User: The target is a DUF3168 domain-containing protein: MKDLSELEFSDLVYEKLENLYKNKPILSNPNTESKFPILELHTPLKSVNLTENGFPIRSTFQISITCWNEKQRQAMKMIDKVDKKLQELNFTRTNTSPAVYDPILQKYGITITFEVCYNSITTSFNLR

The starting nanobody, numbered sequentially like the target, is: EVQLVESGGGLVQAGGSLRLSCVASGITISKTRMAWYRQPPGNERDWVATIFYSIILYADSVKGRFTVSRDNAKNTLYLQMNSLEPEDTATYYCWDNRNRIWGQGTLVTVSS

Structure prediction before any mutation:
Amino acid sequence: MKDLSELEFSDLVYEKLENLYKNKPILSNPNTESKFPILELHTPLKSVNLTENGFPIRSTFQISITCWNEKQRQAMKMIDKVDKKLQELNFTRTNTSPAVYDPILQKYGITITFEVCYNSITTSFNLR
Amino acid sequence: EVQLVESGGGLVQAGGSLRLSCVASGITISKTRMAWYRQPPGNERDWVATIFYSIILYADSVKGRFTVSRDNAKNTLYLQMNSLEPEDTATYYCWDNRNRIWGQGTLVTVSS
Repeated sequence: MKDLSELEFSDLVYEKLENLYKNKPILSNPNTESKFPILELHTPLKSVNLTENGFPIRSTFQISITCWNEKQRQAMKMIDKVDKKLQELNFTRTNTSPAVYDPILQKYGITITFEVCYNSITTSFNLR
Repeated sequence: EVQLVESGGGLVQAGGSLRLSCVASGITISKTRMAWYRQPPGNERDWVATIFYSIILYADSVKGRFTVSRDNAKNTLYLQMNSLEPEDTATYYCWDNRNRIWGQGTLVTVSS
């Protein structure tokens, strides 16, 4: 039985994605020293759906990831790769933002959001 | 004091198999997030696999060929490596995420 924290969840997502591109994922906005393509992992959200004696037994995790690349079409292709990796953990993509151009970085970012259910008893991620 | 000791490395021909062991002391591996990393000669340390309770993750480069497991009675983490390729040549490390502790590493050399 294990209640998974936001930090532990974030670390698992990082590890799942860390070898997807040459540049490792970042946890904060890229800057002019950043190398591309790169994934930006945002702070996850956790909603406790069911407790027993104050202990969470079912939770929903949500995490957003920004795919940064030179061109909009290249950033769009990153979505497919992230989808495939997180689908292996029963994650579902629930949102995709429009591409945003950052004029300081001269790069495009697309933010995608994933959701997954977590069972503290089986210590597993489940489809919704 | 937490200590991780890897063993089982060696020279093996391509297509061969090895099983690495990481014996832990000072922690309970069944409740600890454990990982295998590898460092190819002249390169950075790369993530290979993670095990945390029932959650098991593999890098794409090893998926289907490598299997991580634990023996809780021996407090030992294993990495079974099958269908080895020369690209798998590296020093392999186990990692204790809770304490941020590396083992000393065990060298695996895969000859063609």

Expert: All structures and outcomes here are computed predictions, with no experimental measurement behind them.

User: What's the predicted binding outcome of Tyr53Arg in the binder's CDR2?

Expert: A reduction, so the starting design remains the template, the best design so far. Tyr53 rests against target Lys2 and Thr123, whereas the variant has no reliable pose. A positive charge beside Lys2 may be unwelcome.

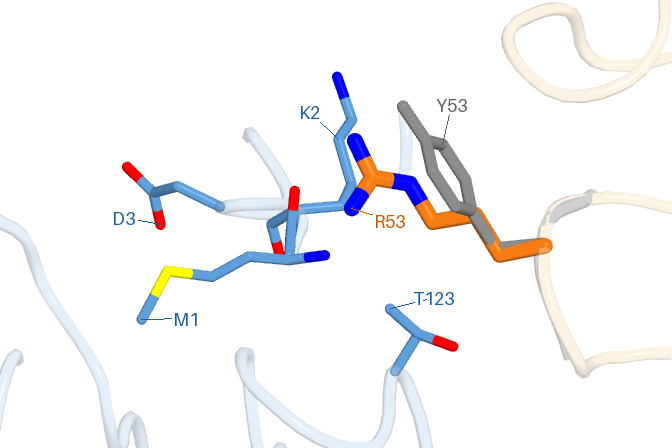
Tyr53Arg is overlaid on the template's pose near target Lys2 and Thr123, with the old side chain gray, the new orange and target residues blue. Dashes in these pictures mark polar contacts in a single prediction; the text follows the consensus of the predictions, so the two can differ.

User: Can Asn97Arg in CDR3 be regarded as beneficial?

Expert: Yes, it is predicted to help, and this variant becomes the template. Asn97 only grazes target Asp11, while the longer, positive arginine packs against it and forms a salt bridge. Binder framework residues Tyr37 and Trp47 also gain contacts with target Glu18 and Asn19, respectively.

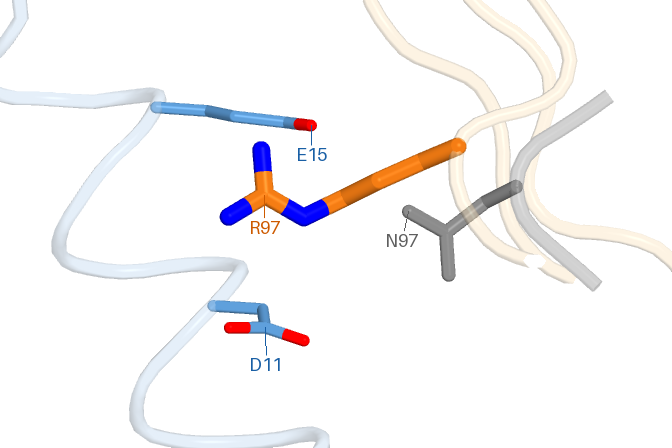
Asn97Arg is shown with target Asp11 and Glu15.

User: Does Arg33Tyr in CDR1, together with Leu57Val in CDR2, undermine the template?

Expert: Yes, predicted binding falls sharply, and neither change stays. Arg33 forms a salt bridge with target Glu15, and Leu57 touches target Lys16 and Leu89. The variant cannot be placed confidently, and this pairing cannot separate the two effects.

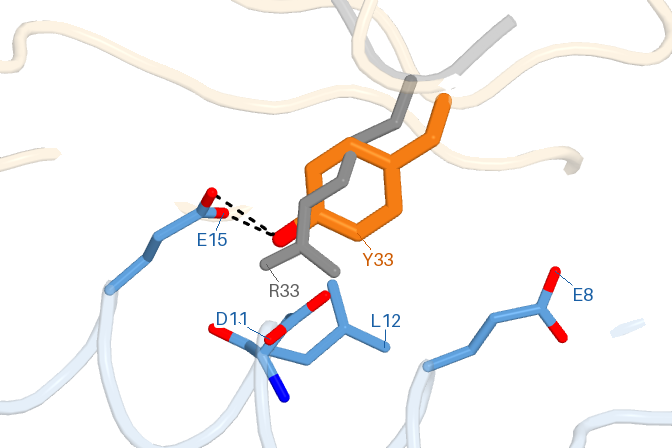
Arg33Tyr is shown with target Glu8, Asp11, Leu12 and Glu15.

User: In what direction, if any, would Tyr53Arg move binding now that the template carries Arg97?

Expert: Downward, by prediction, so Tyr53 stays. Its packing against target Lys2 and Thr123 again gives way to an uncertain pose.

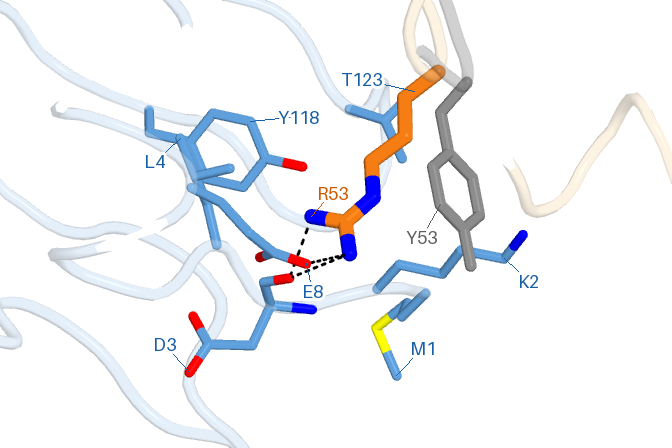
Tyr53Arg is shown with target Lys2, Glu8, Tyr118 and Thr123.

User: What's the outcome of Ser54Thr with Leu57Phe, both in CDR2?

Expert: A large predicted improvement, and both enter the template. Like serine, Thr54 hydrogen-bonds to target Thr123, and it now engages the backbone of target Thr122 and Thr123. Phe57 keeps leucine's contacts with target Lys16 and Leu89 and adds Leu12 and Glu15, suggesting that the ring fills this partly hydrophobic patch better. Meanwhile, binder Arg33 loses a hydrogen bond to the target's Glu8 backbone, and binder Ile55 loses contact with target Leu12. Neither change can be credited alone.

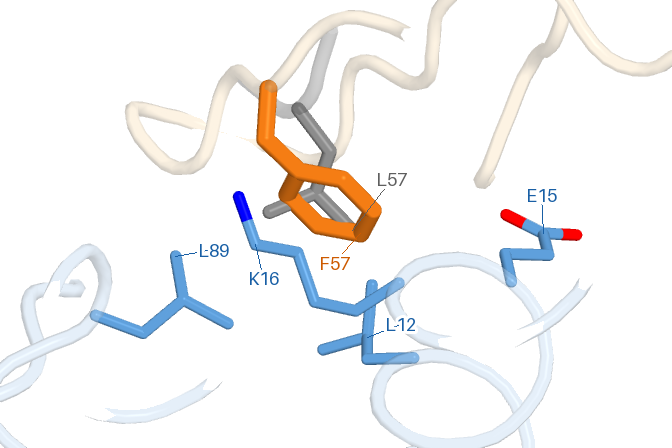
Leu57Phe is shown with target Leu12, Glu15, Lys16 and Leu89.

User: Can Arg33Tyr by itself be regarded as beneficial?

Expert: No, it is predicted to be highly detrimental and is dropped. Arg33 packs against target Asp11 and Leu12 and forms salt bridges with Asp11 and Glu15. Tyrosine yields no dependable pose, perhaps because its rigid ring fits poorly there.

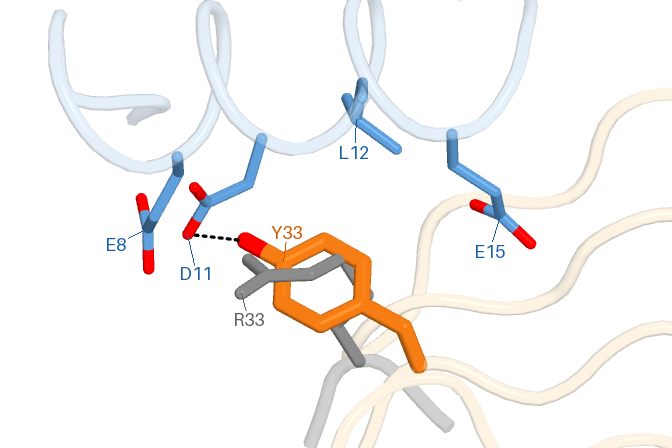
Arg33Tyr appears beside target Asp11, Leu12 and Glu15.

User: Does Arg97Glu undermine what the template does well?

Expert: Yes, severely in the prediction, so Arg97 stays. It lies against target Asp11 and Glu15, whose negative charges would probably repel glutamate. The variant's placement is unresolved.

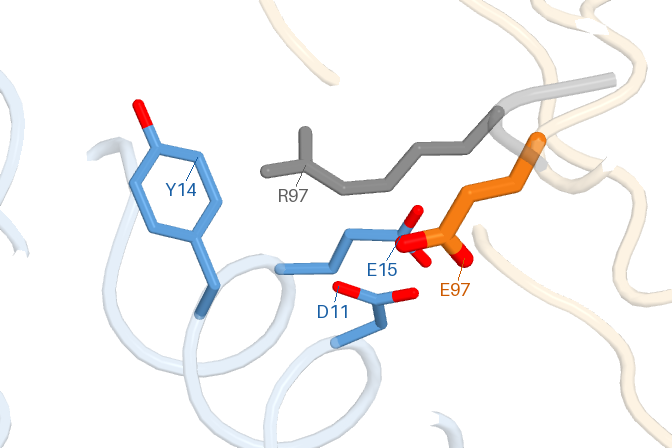
Arg97Glu is overlaid on the template's pose near target Asp11, Tyr14 and Glu15.

User: Which way, if any, would Tyr53Arg move binding with Thr54 and Phe57 in the template?

Expert: Steeply downward, as modelled, and the template stands. Tyr53 still contacts target Lys2 and Thr123, and the nearby changes do not give the arginine variant a credible pose.

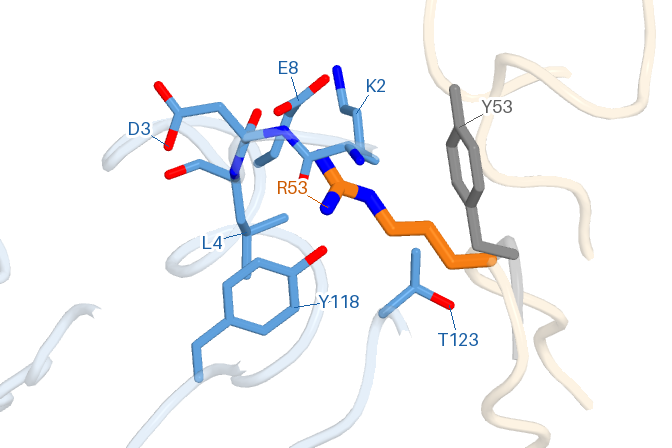
Tyr53Arg is overlaid on the template's pose near target Lys2, Leu4 and Thr123.

User: What's the outcome of Ile55Pro in CDR2?

Expert: A large reduction in predicted binding, so Ile55 stays. It makes a hydrophobic contact with target Phe125, while the variant cannot be positioned reliably. Proline may supply too little of that packing or distort the loop.

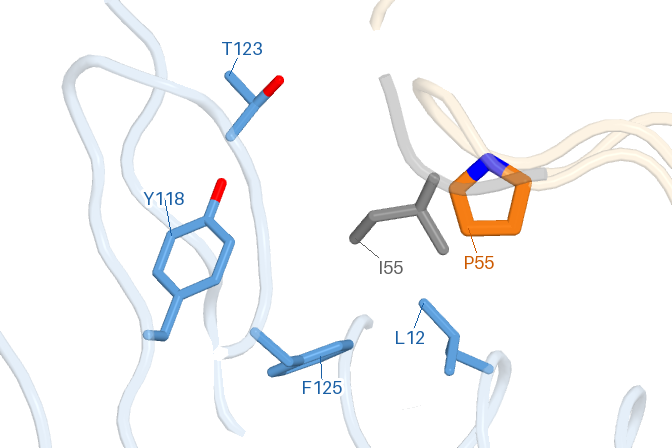
Ile55Pro is shown with target Leu12, Tyr118, Thr123 and Phe125.

User: Is Phe52Tyr in CDR2 beneficial for engaging the target?

Expert: No, it is predicted to be far worse and is set aside. Phe52 contacts target Lys2, Leu4, Glu8 and Leu12. Tyrosine loses Lys2 but keeps the others and adds a hydrogen bond to Glu8. These contacts hardly explain so large a drop, though burying a hydroxyl near leucines may be costly.

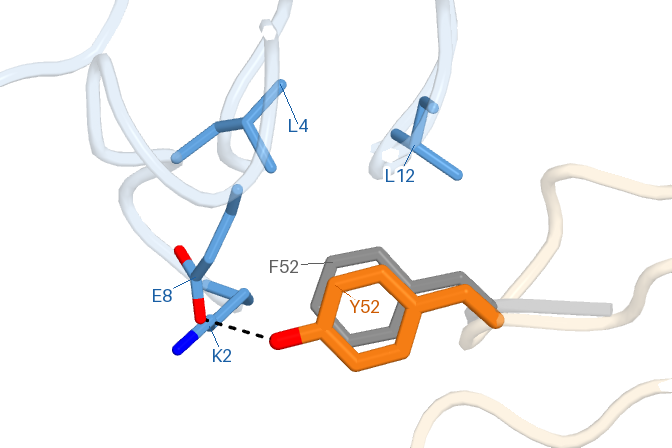
Phe52Tyr is shown with target Lys2, Leu4, Glu8 and Leu12.

User: Does Phe52Arg undermine the template?

Expert: Yes, expected binding drops greatly, so Phe52 remains. No trustworthy pose emerges. A charged side chain probably substitutes poorly for a nonpolar ring against target Leu4 and Leu12, even with Glu8 nearby.

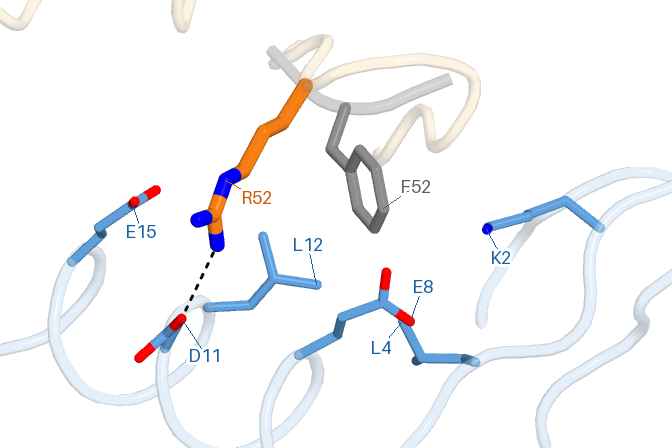
Phe52Arg appears beside target Lys2, Leu4, Glu8 and Leu12.

User: In what direction, if any, would Arg97Asp move binding?

Expert: Far downward in the prediction, and the change is discarded. Arginine's packing against target Asp11 and Glu15 gives way to an undetermined pose. As with glutamate, repulsion between acids is the likely cause.

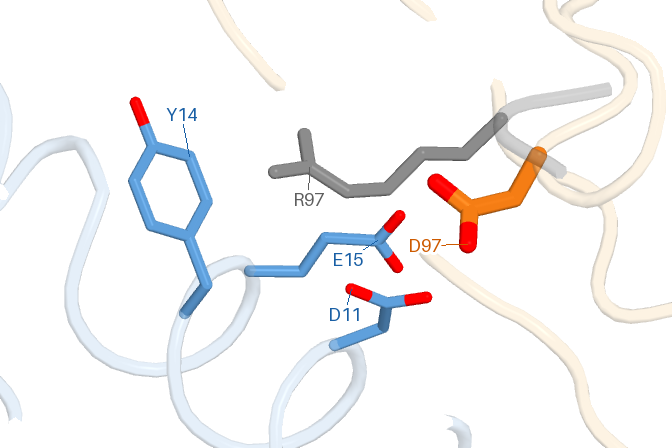
Arg97Asp is overlaid on the template's pose near target Asp11, Tyr14 and Glu15.

User: What's the binding outcome of Thr50His in CDR2?

Expert: A large predicted reduction, so Thr50 stays. It touches and hydrogen-bonds to target Glu15. The variant has no convincing pose, possibly because histidine is too bulky for that space.

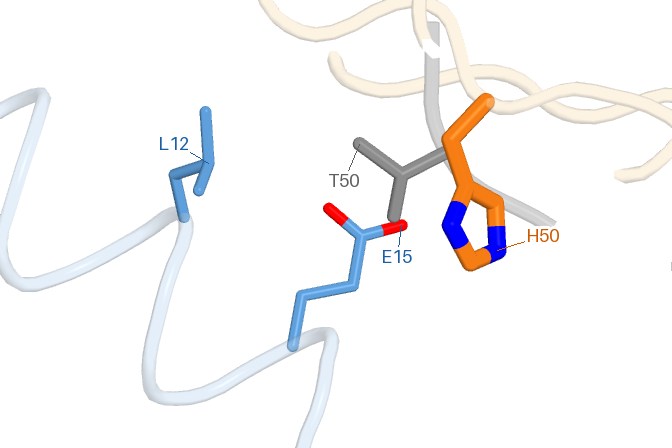
Thr50His is shown with target Leu12 and Glu15.

User: Can Ile55Thr be regarded as beneficial?

Expert: No, it is modelled as strongly detrimental and is not kept. The pose is uncertain, but the smaller, polar threonine probably cannot replace isoleucine's hydrophobic contact with target Phe125.

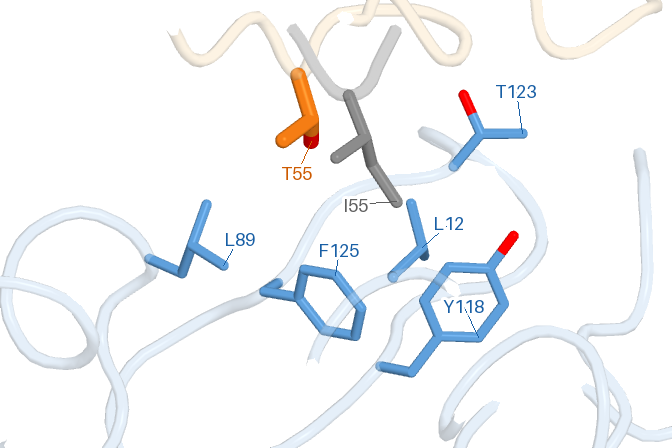
Ile55Thr is shown with target Leu12, Leu89 and Phe125.

User: Does Arg33Met undermine what the template does well?

Expert: No, it builds on it with a large predicted gain, and this variant becomes the template. Methionine gives up arginine's salt bridges to target Asp11 and Glu15, keeps the packing against Asp11 and Leu12, and adds Glu8. Binder Ile55 also regains target Leu12. Flexible, nonpolar packing seems to matter more than charge here, so tyrosine's trouble may lie in its shape.

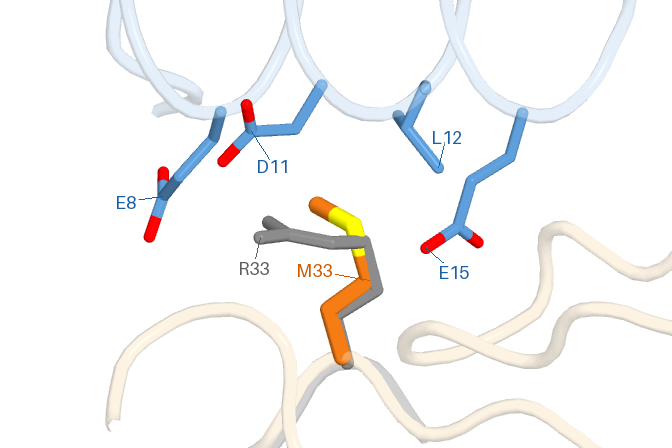
Arg33Met is shown with target Glu8, Asp11, Leu12 and Glu15.

User: Which way, if any, would Phe52Ala move binding?

Expert: Sharply downward, by prediction, so Phe52 stays. The variant lacks a reliable pose, and a methyl group is presumably too small to span target Lys2, Leu4, Glu8 and Leu12 as the ring does.

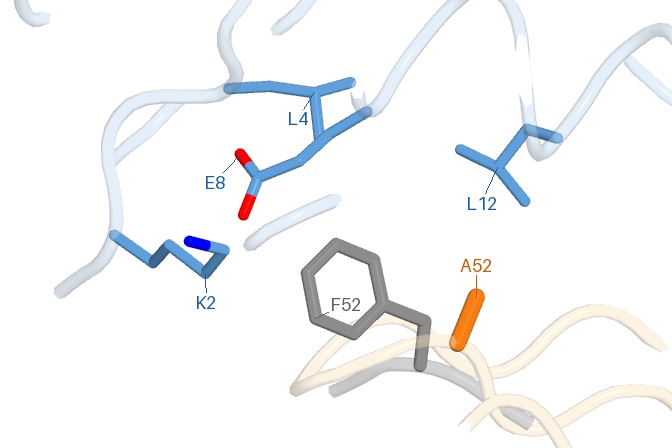
Phe52Ala is shown with target Lys2, Leu4, Glu8 and Leu12.

User: Which design is best overall?

Expert: The one carrying Arg33Met, Ser54Thr, Leu57Phe and Asn97Arg, which has a confidently modelled interface and is predicted to bind far better than the start: EVQLVESGGGLVQAGGSLRLSCVASGITISKTMMAWYRQPPGNERDWVATIFYTIIFYADSVKGRFTVSRDNAKNTLYLQMNSLEPEDTATYYCWDRRNRIWGQGTLVTVSS

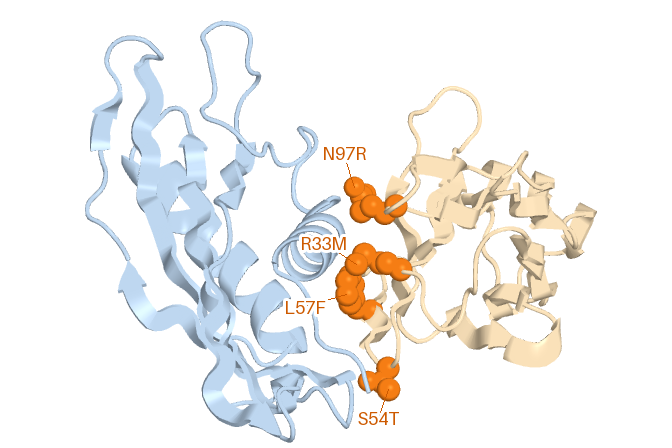
The whole final complex shows the target in pale blue and the binder in pale orange, with side chains that differ from the start as orange spheres.

User: What does this target want from a binder?

Expert: The predictions favor nonpolar packing around target Leu12, supplied by the binder's flexible Met33, aromatic Phe52 and Phe57, and aliphatic Ile55, which also reaches target Phe125. Around that core, they favor binder Tyr53 against target Lys2 and Thr123, small hydrogen-bonding residues at binder positions 50 and 54, and positive Arg97 beside target Asp11 and Glu15. The evidence supports Thr54 and Phe57 only as a pair. The binder's framework adds contacts that no variant tests: Tyr37 and Trp47 around target Glu18, and salt bridges from Asp60 and Lys63 to target Lys85 and Glu88, respectively.

In the binder, the predictions argue against acids at 97, arginine at 53, tyrosine at 33, histidine at 50, proline or threonine at 55, and making Phe52 smaller, charged or even slightly more polar.